The site on this Bradyrhizobium retroviral-like aspartic protease family protein posed a mixed chemical problem. An exposed phenylalanine lay among strands and glycine-rich loops, with charged side chains nearby, so a binder had to cover a nonpolar surface while accommodating the polar groups around it.

Target sequence: MAKKVVPRGAIRFRISASRPLLMVDAEVNGLGPFNFTLDTGASACVITPDTARTVGIALEGGQPTAIGAGGQIEAGFARLASFRLGSHTVRNLGAAVMPLDAVEQQLGVSIAGLIGYNFLKRFVVTLDYPGGFLRLKPHSVRKRAPAKR

Starting design, a 70-residue helical minibinder: SLREKIYNKYKEEFKKGKNDEEKLEIVKKILKKYGANEEQIKFILSAYKFMDDPEDFYKFVAEMISVIND

Backbone model:
Amino acid sequence: MAKKVVPRGAIRFRISASRPLLMVDAEVNGLGPFNFTLDTGASACVITPDTARTVGIALEGGQPTAIGAGGQIEAGFARLASFRLGSHTVRNLGAAVMPLDAVEQQLGVSIAGLIGYNFLKRFVVTLDYPGGFLRLKPHSVRKRAPAKR
Amino acid sequence: SLREKIYNKYKEEFKKGKNDEEKLEIVKKILKKYGANEEQIKFILSAYKFMDDPEDFYKFVAEMISVIND
């Protein structure tokens, strides 16, 4: 049995018992931890309506949405004041707000949302499945100077 | 995947928009071509201001088209 030393700055992930989906702890608007699934196939982060209410986010564009052939799904959009994963925070992050019941059923646990491409694009992401950790390294070429005034 | 094929099919057309209005108009025309109704179009276009850049928005549009036509 390998004992795994989680390197400094690494983020422990869990894999669901029923599906090989990655789950991590993250913070939204300074609150948490919340259980998120890493979903590199999602173009944007998603949070559930329950999570949005918990962190005090009002839905914008609160309109019924017909997505797919199965009928309407209530969805909206929001800006997260902050989203933190490990030691890395992205501010003013756009996210879809929608129920994730189907994903939760696949995982067998509740989740607060999905971590999508609009967050992950800022990083070199390393996954160590045997160790159960991931690492985020900012892509230094993409660093916009956060030059405050 | 279907969303990837849709994105690749239109990625050059997406880039033709020179400002926010042109980008949204291009996307609107493509959505109509794939049978999106007015409410779907309004919802999908509203995502534009919540994306960090137009490329994220175009990928989202391709996802929505694949959902609508699936």

Every structure and outcome here was computed, and none was confirmed by experiment.

At the start, binder Phe43, Ala47 and Phe50 on helix 3 and Phe60 on helix 4 surrounded target Phe77. Binder Asp52, Asp53 and Asp56 paired with target Lys121, while binder Arg3, Gln40 and Glu63 hydrogen-bonded to target loops. Each mutant was made by editing the best design so far and was compared with it.

## Mutant 1: positions 56 and 64

Glutamate in place of both Asp56 and Met64, on helix 4, lowered predicted affinity. Asp56 had lain against target Tyr117 and formed a salt bridge with target Lys121, whereas Met64 had no consistent partner. The mutant could not be placed reliably on the target. A longer acid may have fitted the bridge poorly, or the new charge at 64 may have been unwelcome.

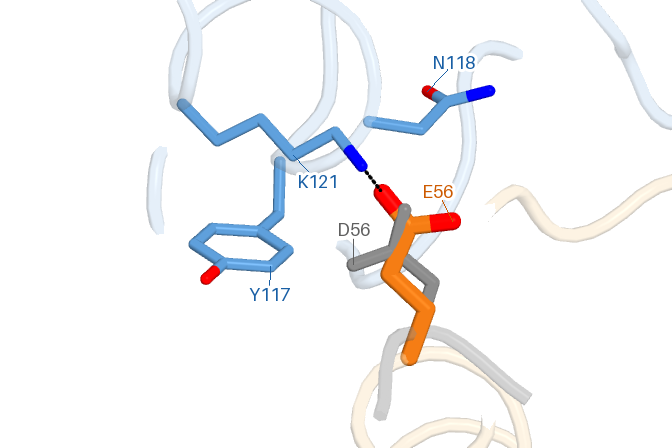
Glutamate in place of binder Asp56 near target Tyr117 and Lys121, with the old side chain gray, the new one orange and target residues blue. In every panel, a dashed line is a polar contact in that particular model; the text counts only contacts that most of the models share.

## Mutant 2: positions 43 and 49

Introduced into helix 3, isoleucine in place of Phe43 and arginine in place of Lys49 produced a loss in predicted binding. Phe43 had covered target Thr65, Ile67, Ala75 and Phe77, and the new contacts were uncertain. Lys49 had bonded to target Arg79 through its backbone, which arginine could also do, so the missing ring was the likelier, though unproven, cause.

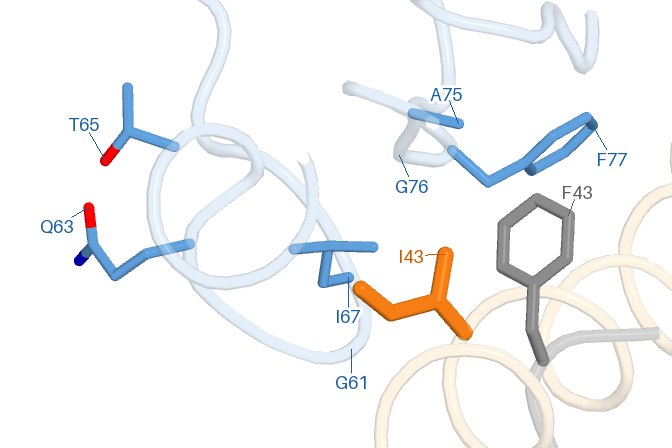
Isoleucine in place of binder Phe43, with target Thr65, Ile67, Ala75 and Phe77.

## Mutant 3: positions 43 and 52

With tyrosine in place of Phe43 and threonine in place of Asp52, modelled binding was worse, and no dependable arrangement emerged. Tyrosine brought a hydroxyl to a largely nonpolar contact. Threonine removed the loop charge that had paired with target Lys121 and Arg122. Either could have explained the loss.

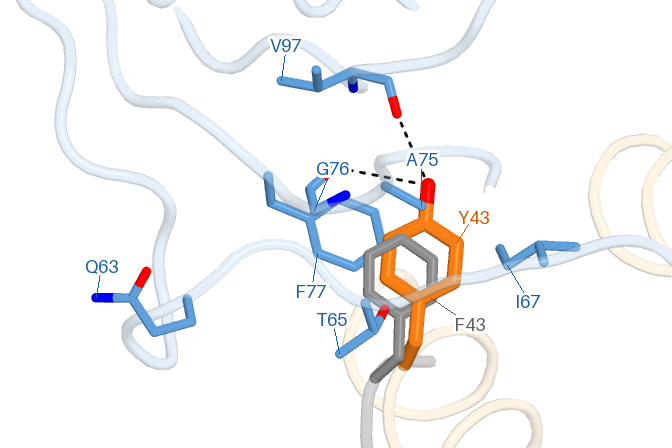
Tyrosine in place of binder Phe43, with target Thr65, Ile67, Ala75 and Phe77.

## Mutant 4: positions 47 and 50

Isoleucine in place of Ala47 and tryptophan in place of Phe50 weakened predicted affinity. Both original residues had touched target Phe77, and Phe50 had also lain along target Glu60, Ala78 and Arg79. Enlarging neighbours on one helical face may have crowded this surface, though the mutant's position was too uncertain to show it.

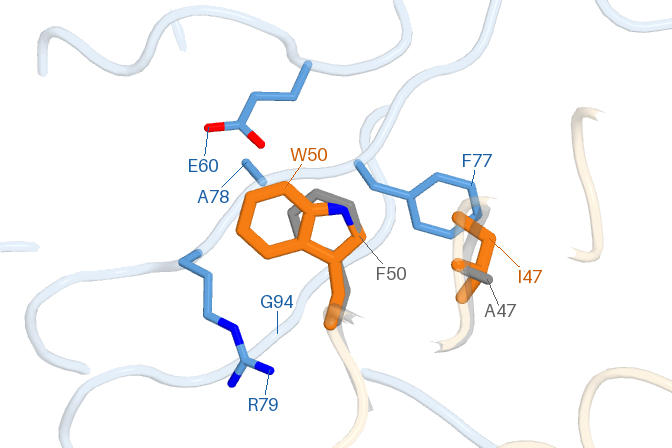
Tryptophan in place of binder Phe50 and isoleucine in place of Ala47, overlaid on the earlier pose beside target Glu60, Phe77 and Arg79.

## Mutant 5: position 46

On this prediction, isoleucine in place of Ser46 made binding about the same. The serine, on helix 3, had only grazed target Phe77. Isoleucine packed against that ring, but binder Val67 lost contact with target Ile67, perhaps offsetting the gain. The edit was not kept.

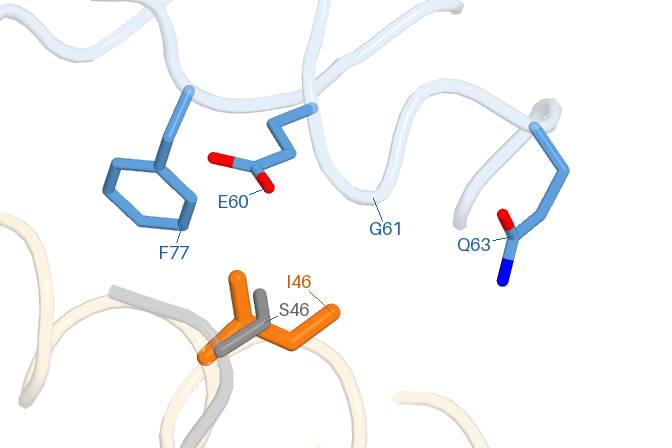
Isoleucine in place of binder Ser46, with target Glu60, Gly61 and Phe77.

## Mutant 6: position 47

Isoleucine in place of Ala47, this time alone, sent predicted affinity down. Alanine's methyl group had rested on target Phe77, and the mutant had no trustworthy placement. This edit was therefore harmful even without tryptophan at 50, probably because a branched side chain needed more room than the ring left.

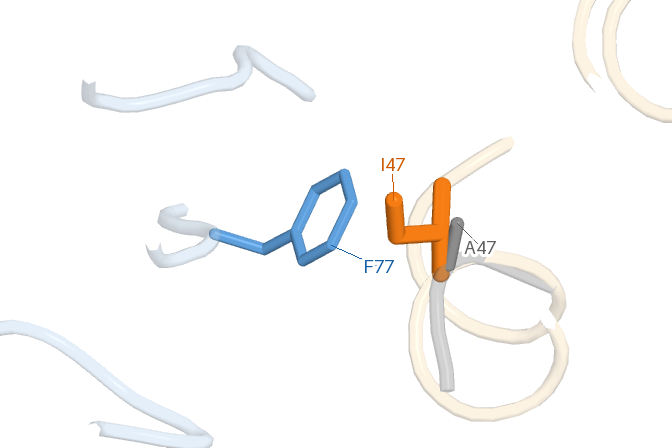
Isoleucine in place of binder Ala47, overlaid on the earlier pose beside target Phe77.

## Mutant 7: position 63

Introduced into helix 4, threonine in place of Glu63 produced a loss in computed binding. Glutamate had hydrogen-bonded to both the backbone and side chain of target Ser43. The new geometry was unresolved, but threonine was plausibly too short to span that gap, and it also suits helices less well.

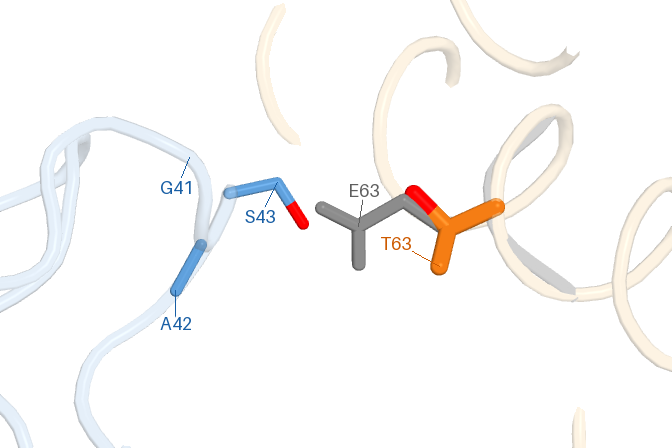
Threonine in place of binder Glu63, overlaid on the earlier pose beside target Gly41, Ala42 and Ser43.

## Mutant 8: positions 3 and 40

After threonine in place of Arg3 and leucine in place of Gln40, predicted binding was on par with the best design so far. These residues, on helices 1 and 3, lost their hydrogen bonds to the backbones of target Gly41 and Ala66, respectively. Binder Ser46 gained contact with target Gly61, and binder Phe43 left target Thr65. The bonds appeared dispensable here, perhaps because water could replace them. The starting design was retained.

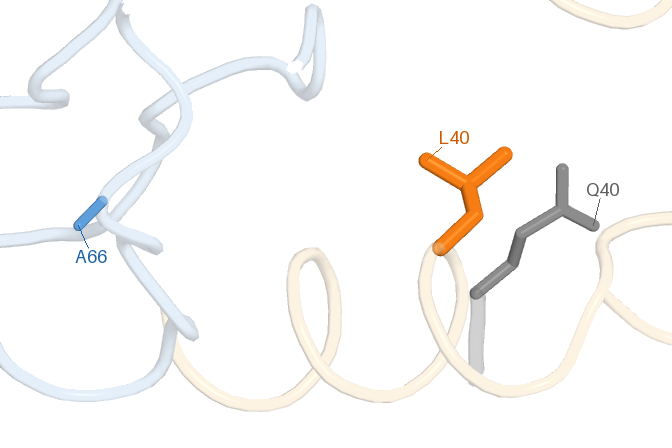
Leucine in place of binder Gln40, with target Ala66.

## Mutant 9: positions 47 and 50

Glycine in place of Ala47 and tyrosine in place of Phe50 improved predicted affinity. Glycine scarcely reached target Phe77, while tyrosine kept the packing on target Phe77, Ala78 and Arg79 but not Glu60. Binder Val67 also left target Ile67. Less bulk at 47 may have let the helix settle, or the hydroxyl may have suited the charged rim. Their effects were not separated, and both edits were carried forward.

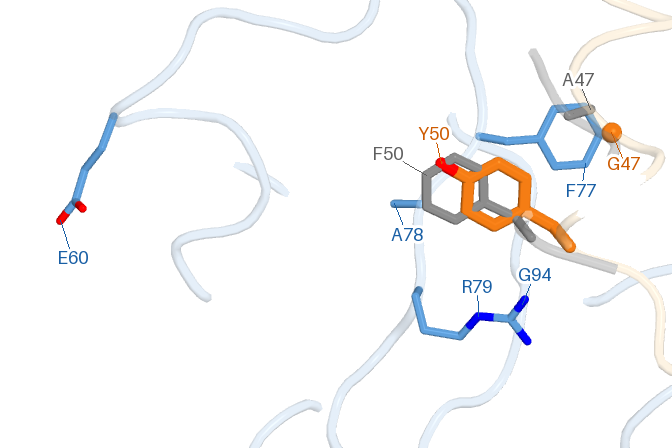
Tyrosine in place of binder Phe50 and glycine in place of Ala47, with target Glu60, Phe77, Ala78 and Arg79.

## Mutant 10: positions 52 and 60

Methionine in place of Asp52 and tyrosine in place of Phe60 were predicted to make binding far weaker. Asp52 had bridged to target Lys121 and Arg122, and Phe60 had lain against target Ser43 and Phe77. No credible complex emerged. The lost charge, a hydroxyl forced into tight packing, or both could have been responsible.

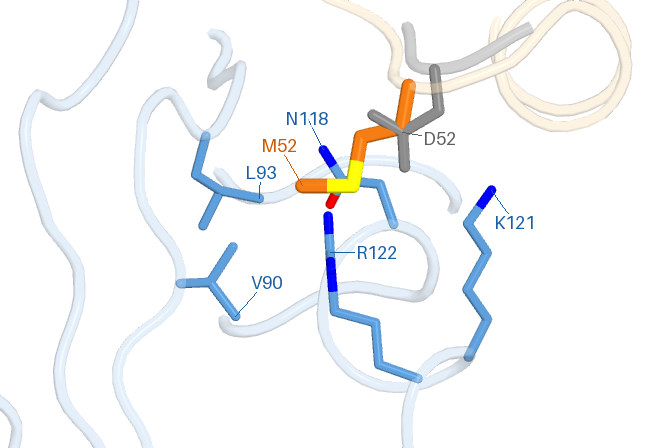
Methionine in place of binder Asp52, with target Asn118, Lys121 and Arg122.

## Mutant 11: positions 3 and 50

With histidine in place of Arg3 and isoleucine in place of Tyr50, predicted affinity fell sharply, leaving the binder's position in doubt. Arg3's bond to target Gly41 had been expendable in mutant 8, which pointed toward position 50. Isoleucine probably could not reproduce a flat ring's coverage of target Phe77, Ala78 and Arg79, although histidine was not cleared.

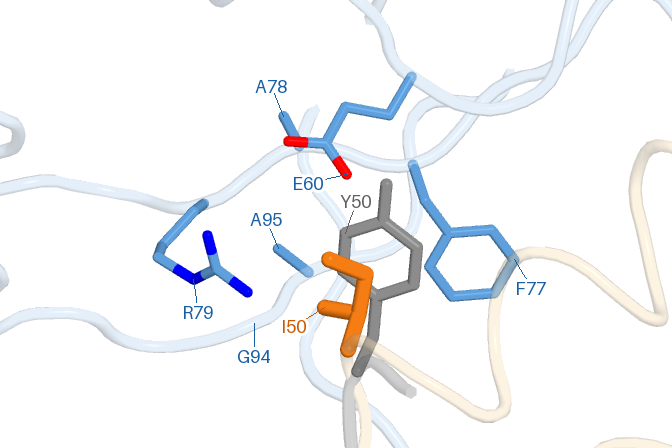
Isoleucine in place of binder Tyr50, with target Glu60, Phe77, Ala78 and Arg79.

## Mutant 12: positions 46 and 51

Introduced together, isoleucine in place of Ser46 and leucine in place of Met51 produced a gain in predicted binding. Ile46 packed against target Glu60 and Phe77, where serine had only brushed the ring. In the loop, Leu51 kept methionine's contact with target Ala44 and added target Asn118. Binder Lys49 gained a salt bridge to target Glu60, while binder Asp52 lost its bridges to target Lys121 and Arg122.

Ile46 alone had been neutral in the starting design, so the gain may have come from leucine, from the pair, or from the setting created by Gly47 and Tyr50. Both edits were kept.

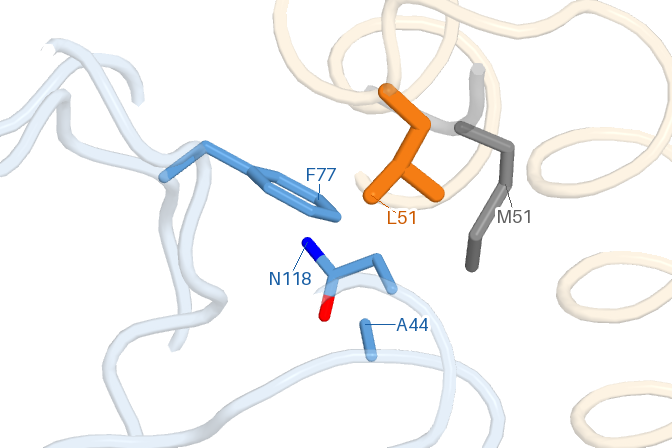
Leucine in place of binder Met51, with target Ala44, Phe77 and Asn118.

## Mutant 13: positions 47 and 63

After alanine in place of Gly47 and glutamine in place of Glu63, modelled binding was worse than that of the best design so far. Alanine restored packing on target Phe77, and glutamine preserved the hydrogen bonds to target Ser43, so the contacts did not explain the loss. Crowding at 47 and weaker bonding by a neutral amide were both possible.

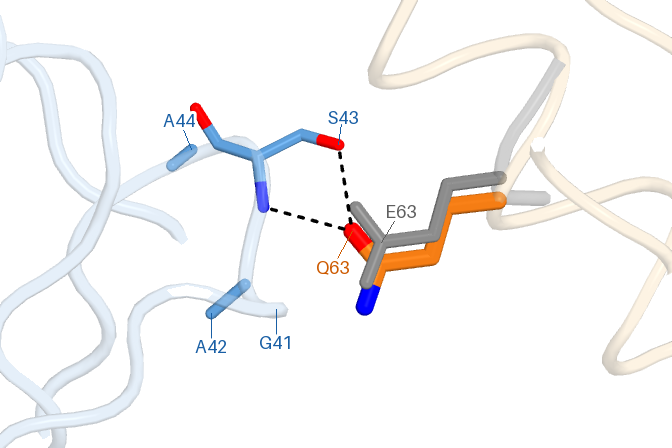
Glutamine in place of binder Glu63, with target Gly41, Ala42, Ser43 and Ala44.

## Mutant 14: positions 39 and 46

Leucine in place of Glu39 and valine in place of Ile46, both on helix 3, weakened computed affinity. Glu39 had skimmed target Pro64 and Thr65, and leucine found no lasting partner. Valine still touched target Glu60 and Phe77. With so little change in contacts, thinner packing at 46 or an exposed nonpolar group at 39 were only tentative explanations.

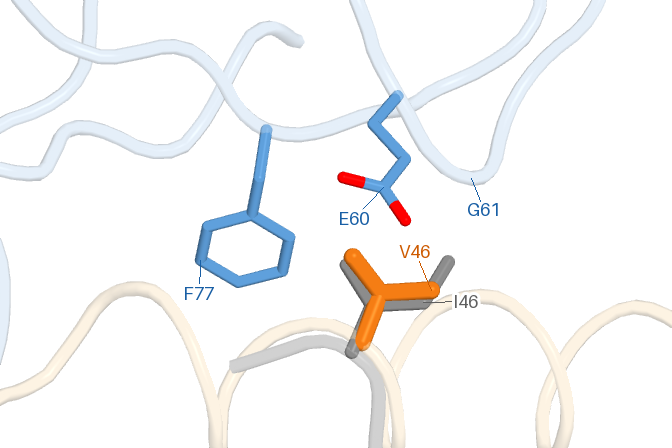
Valine in place of binder Ile46, with target Glu60, Gly61 and Phe77.

## Mutant 15: positions 43 and 46

On this prediction, leucine in place of Phe43 and tyrosine in place of Ile46 made binding much weaker. Phe43 had by then spanned target Ile67, Ala75, Gly76, Phe77 and Met98, with Ile46 against target Glu60 and Phe77. The new contacts could not be trusted. Leucine may have underfilled the broad patch, or tyrosine overfilled the space beside it.

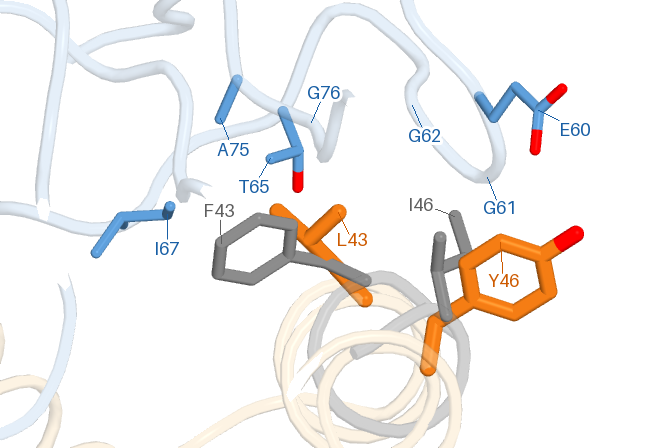
Leucine in place of binder Phe43 and tyrosine in place of Ile46, with target Glu60, Thr65, Ile67 and Ala75.

## Mutant 16: positions 40 and 60

Valine in place of Gln40 and threonine in place of Phe60 drove predicted affinity steeply down. Valine lost the bond to target Ala66, threonine touched target Ala44 and Phe77, and the binder shifted. Its Phe43 left target Phe77 and Met98 and met Pro64, and its Arg3 released target Gly41. Binder Phe57 and Lys59 reached target Phe77 and Ser43, respectively. Since replacing Gln40 had been tolerated before, losing the ring at 60 was the likelier cause.

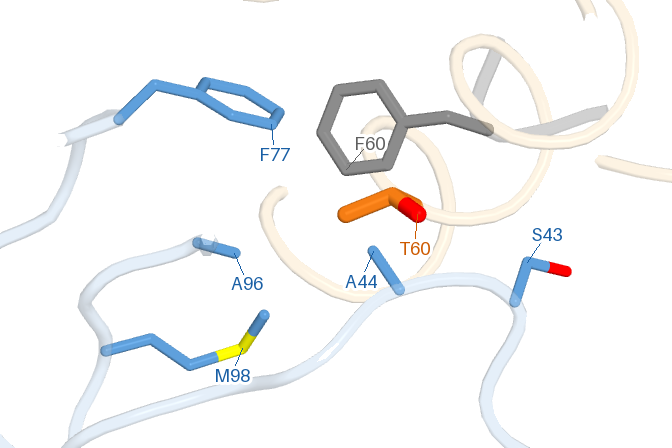
Threonine in place of binder Phe60, with target Ser43, Ala44, Phe77 and Met98.

## Mutant 17: position 58

Introduced into helix 4, phenylalanine in place of Tyr58 produced a gain in predicted binding and was kept. Neither ring made a sustained contact with the target. Elsewhere, binder Arg3 gained a hydrogen bond to target Ser43, and binder Asp52 exchanged a salt bridge with target Arg79 for packing and a bridge with target Lys121. Binder Asp53 lost that lysine, and binder Leu51 left target Ala44. The benefit was presumably indirect, perhaps through altered packing within the binder.

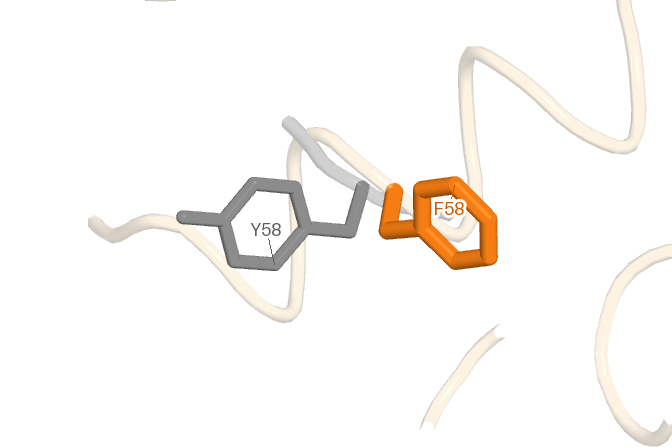
Phenylalanine in place of binder Tyr58, with no target residue near enough to draw.

## The resulting design

Mutant 17 was the best overall, carrying Ile46, Gly47, Tyr50, Leu51 and Phe58. Its predicted binding was far better than that of the start, and its interface was modelled with confidence.

Final sequence: SLREKIYNKYKEEFKKGKNDEEKLEIVKKILKKYGANEEQIKFILIGYKYLDDPEDFFKFVAEMISVIND

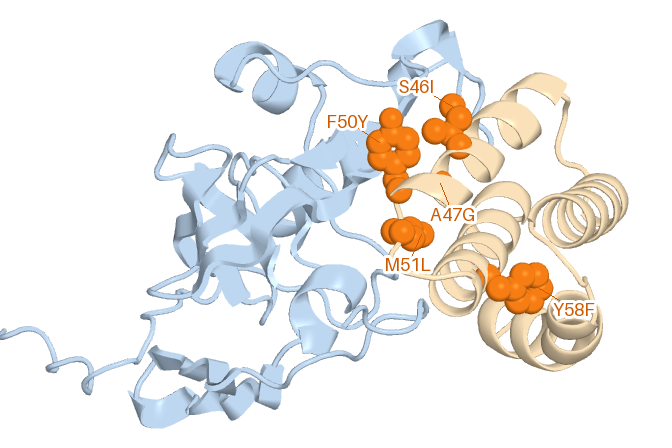
The whole final complex, with the target pale blue, the binder pale orange and side chains that differ from the start as orange spheres.

## What the predictions favored

The predictions favored aromatic side chains around target Phe77: phenylalanine at binder positions 43 and 60, and tyrosine at 50, which in the final complex also hydrogen-bonded to target Glu60. They favored minimal bulk at binder position 47, medium aliphatic residues at 46 and 51, and phenylalanine away from the interface at 58. Only that last gain was traced to a single edit.

Around this core, the favored design kept binder Glu63 for target Ser43, binder Lys49 for target Glu60, and binder Asp52 and Asp56 for the basic patch of target Lys121 and Arg122. The hydrogen bonds from binder Arg3 and Gln40 seemed less important.

The clearest edits to avoid were isoleucine at 47 and threonine at 63, each unfavorable alone. Every mutant that replaced binder Phe43, Phe60, Asp52 or Asp56 also lost predicted affinity, even with a close chemical relative, although each carried a second edit that could have shared the blame.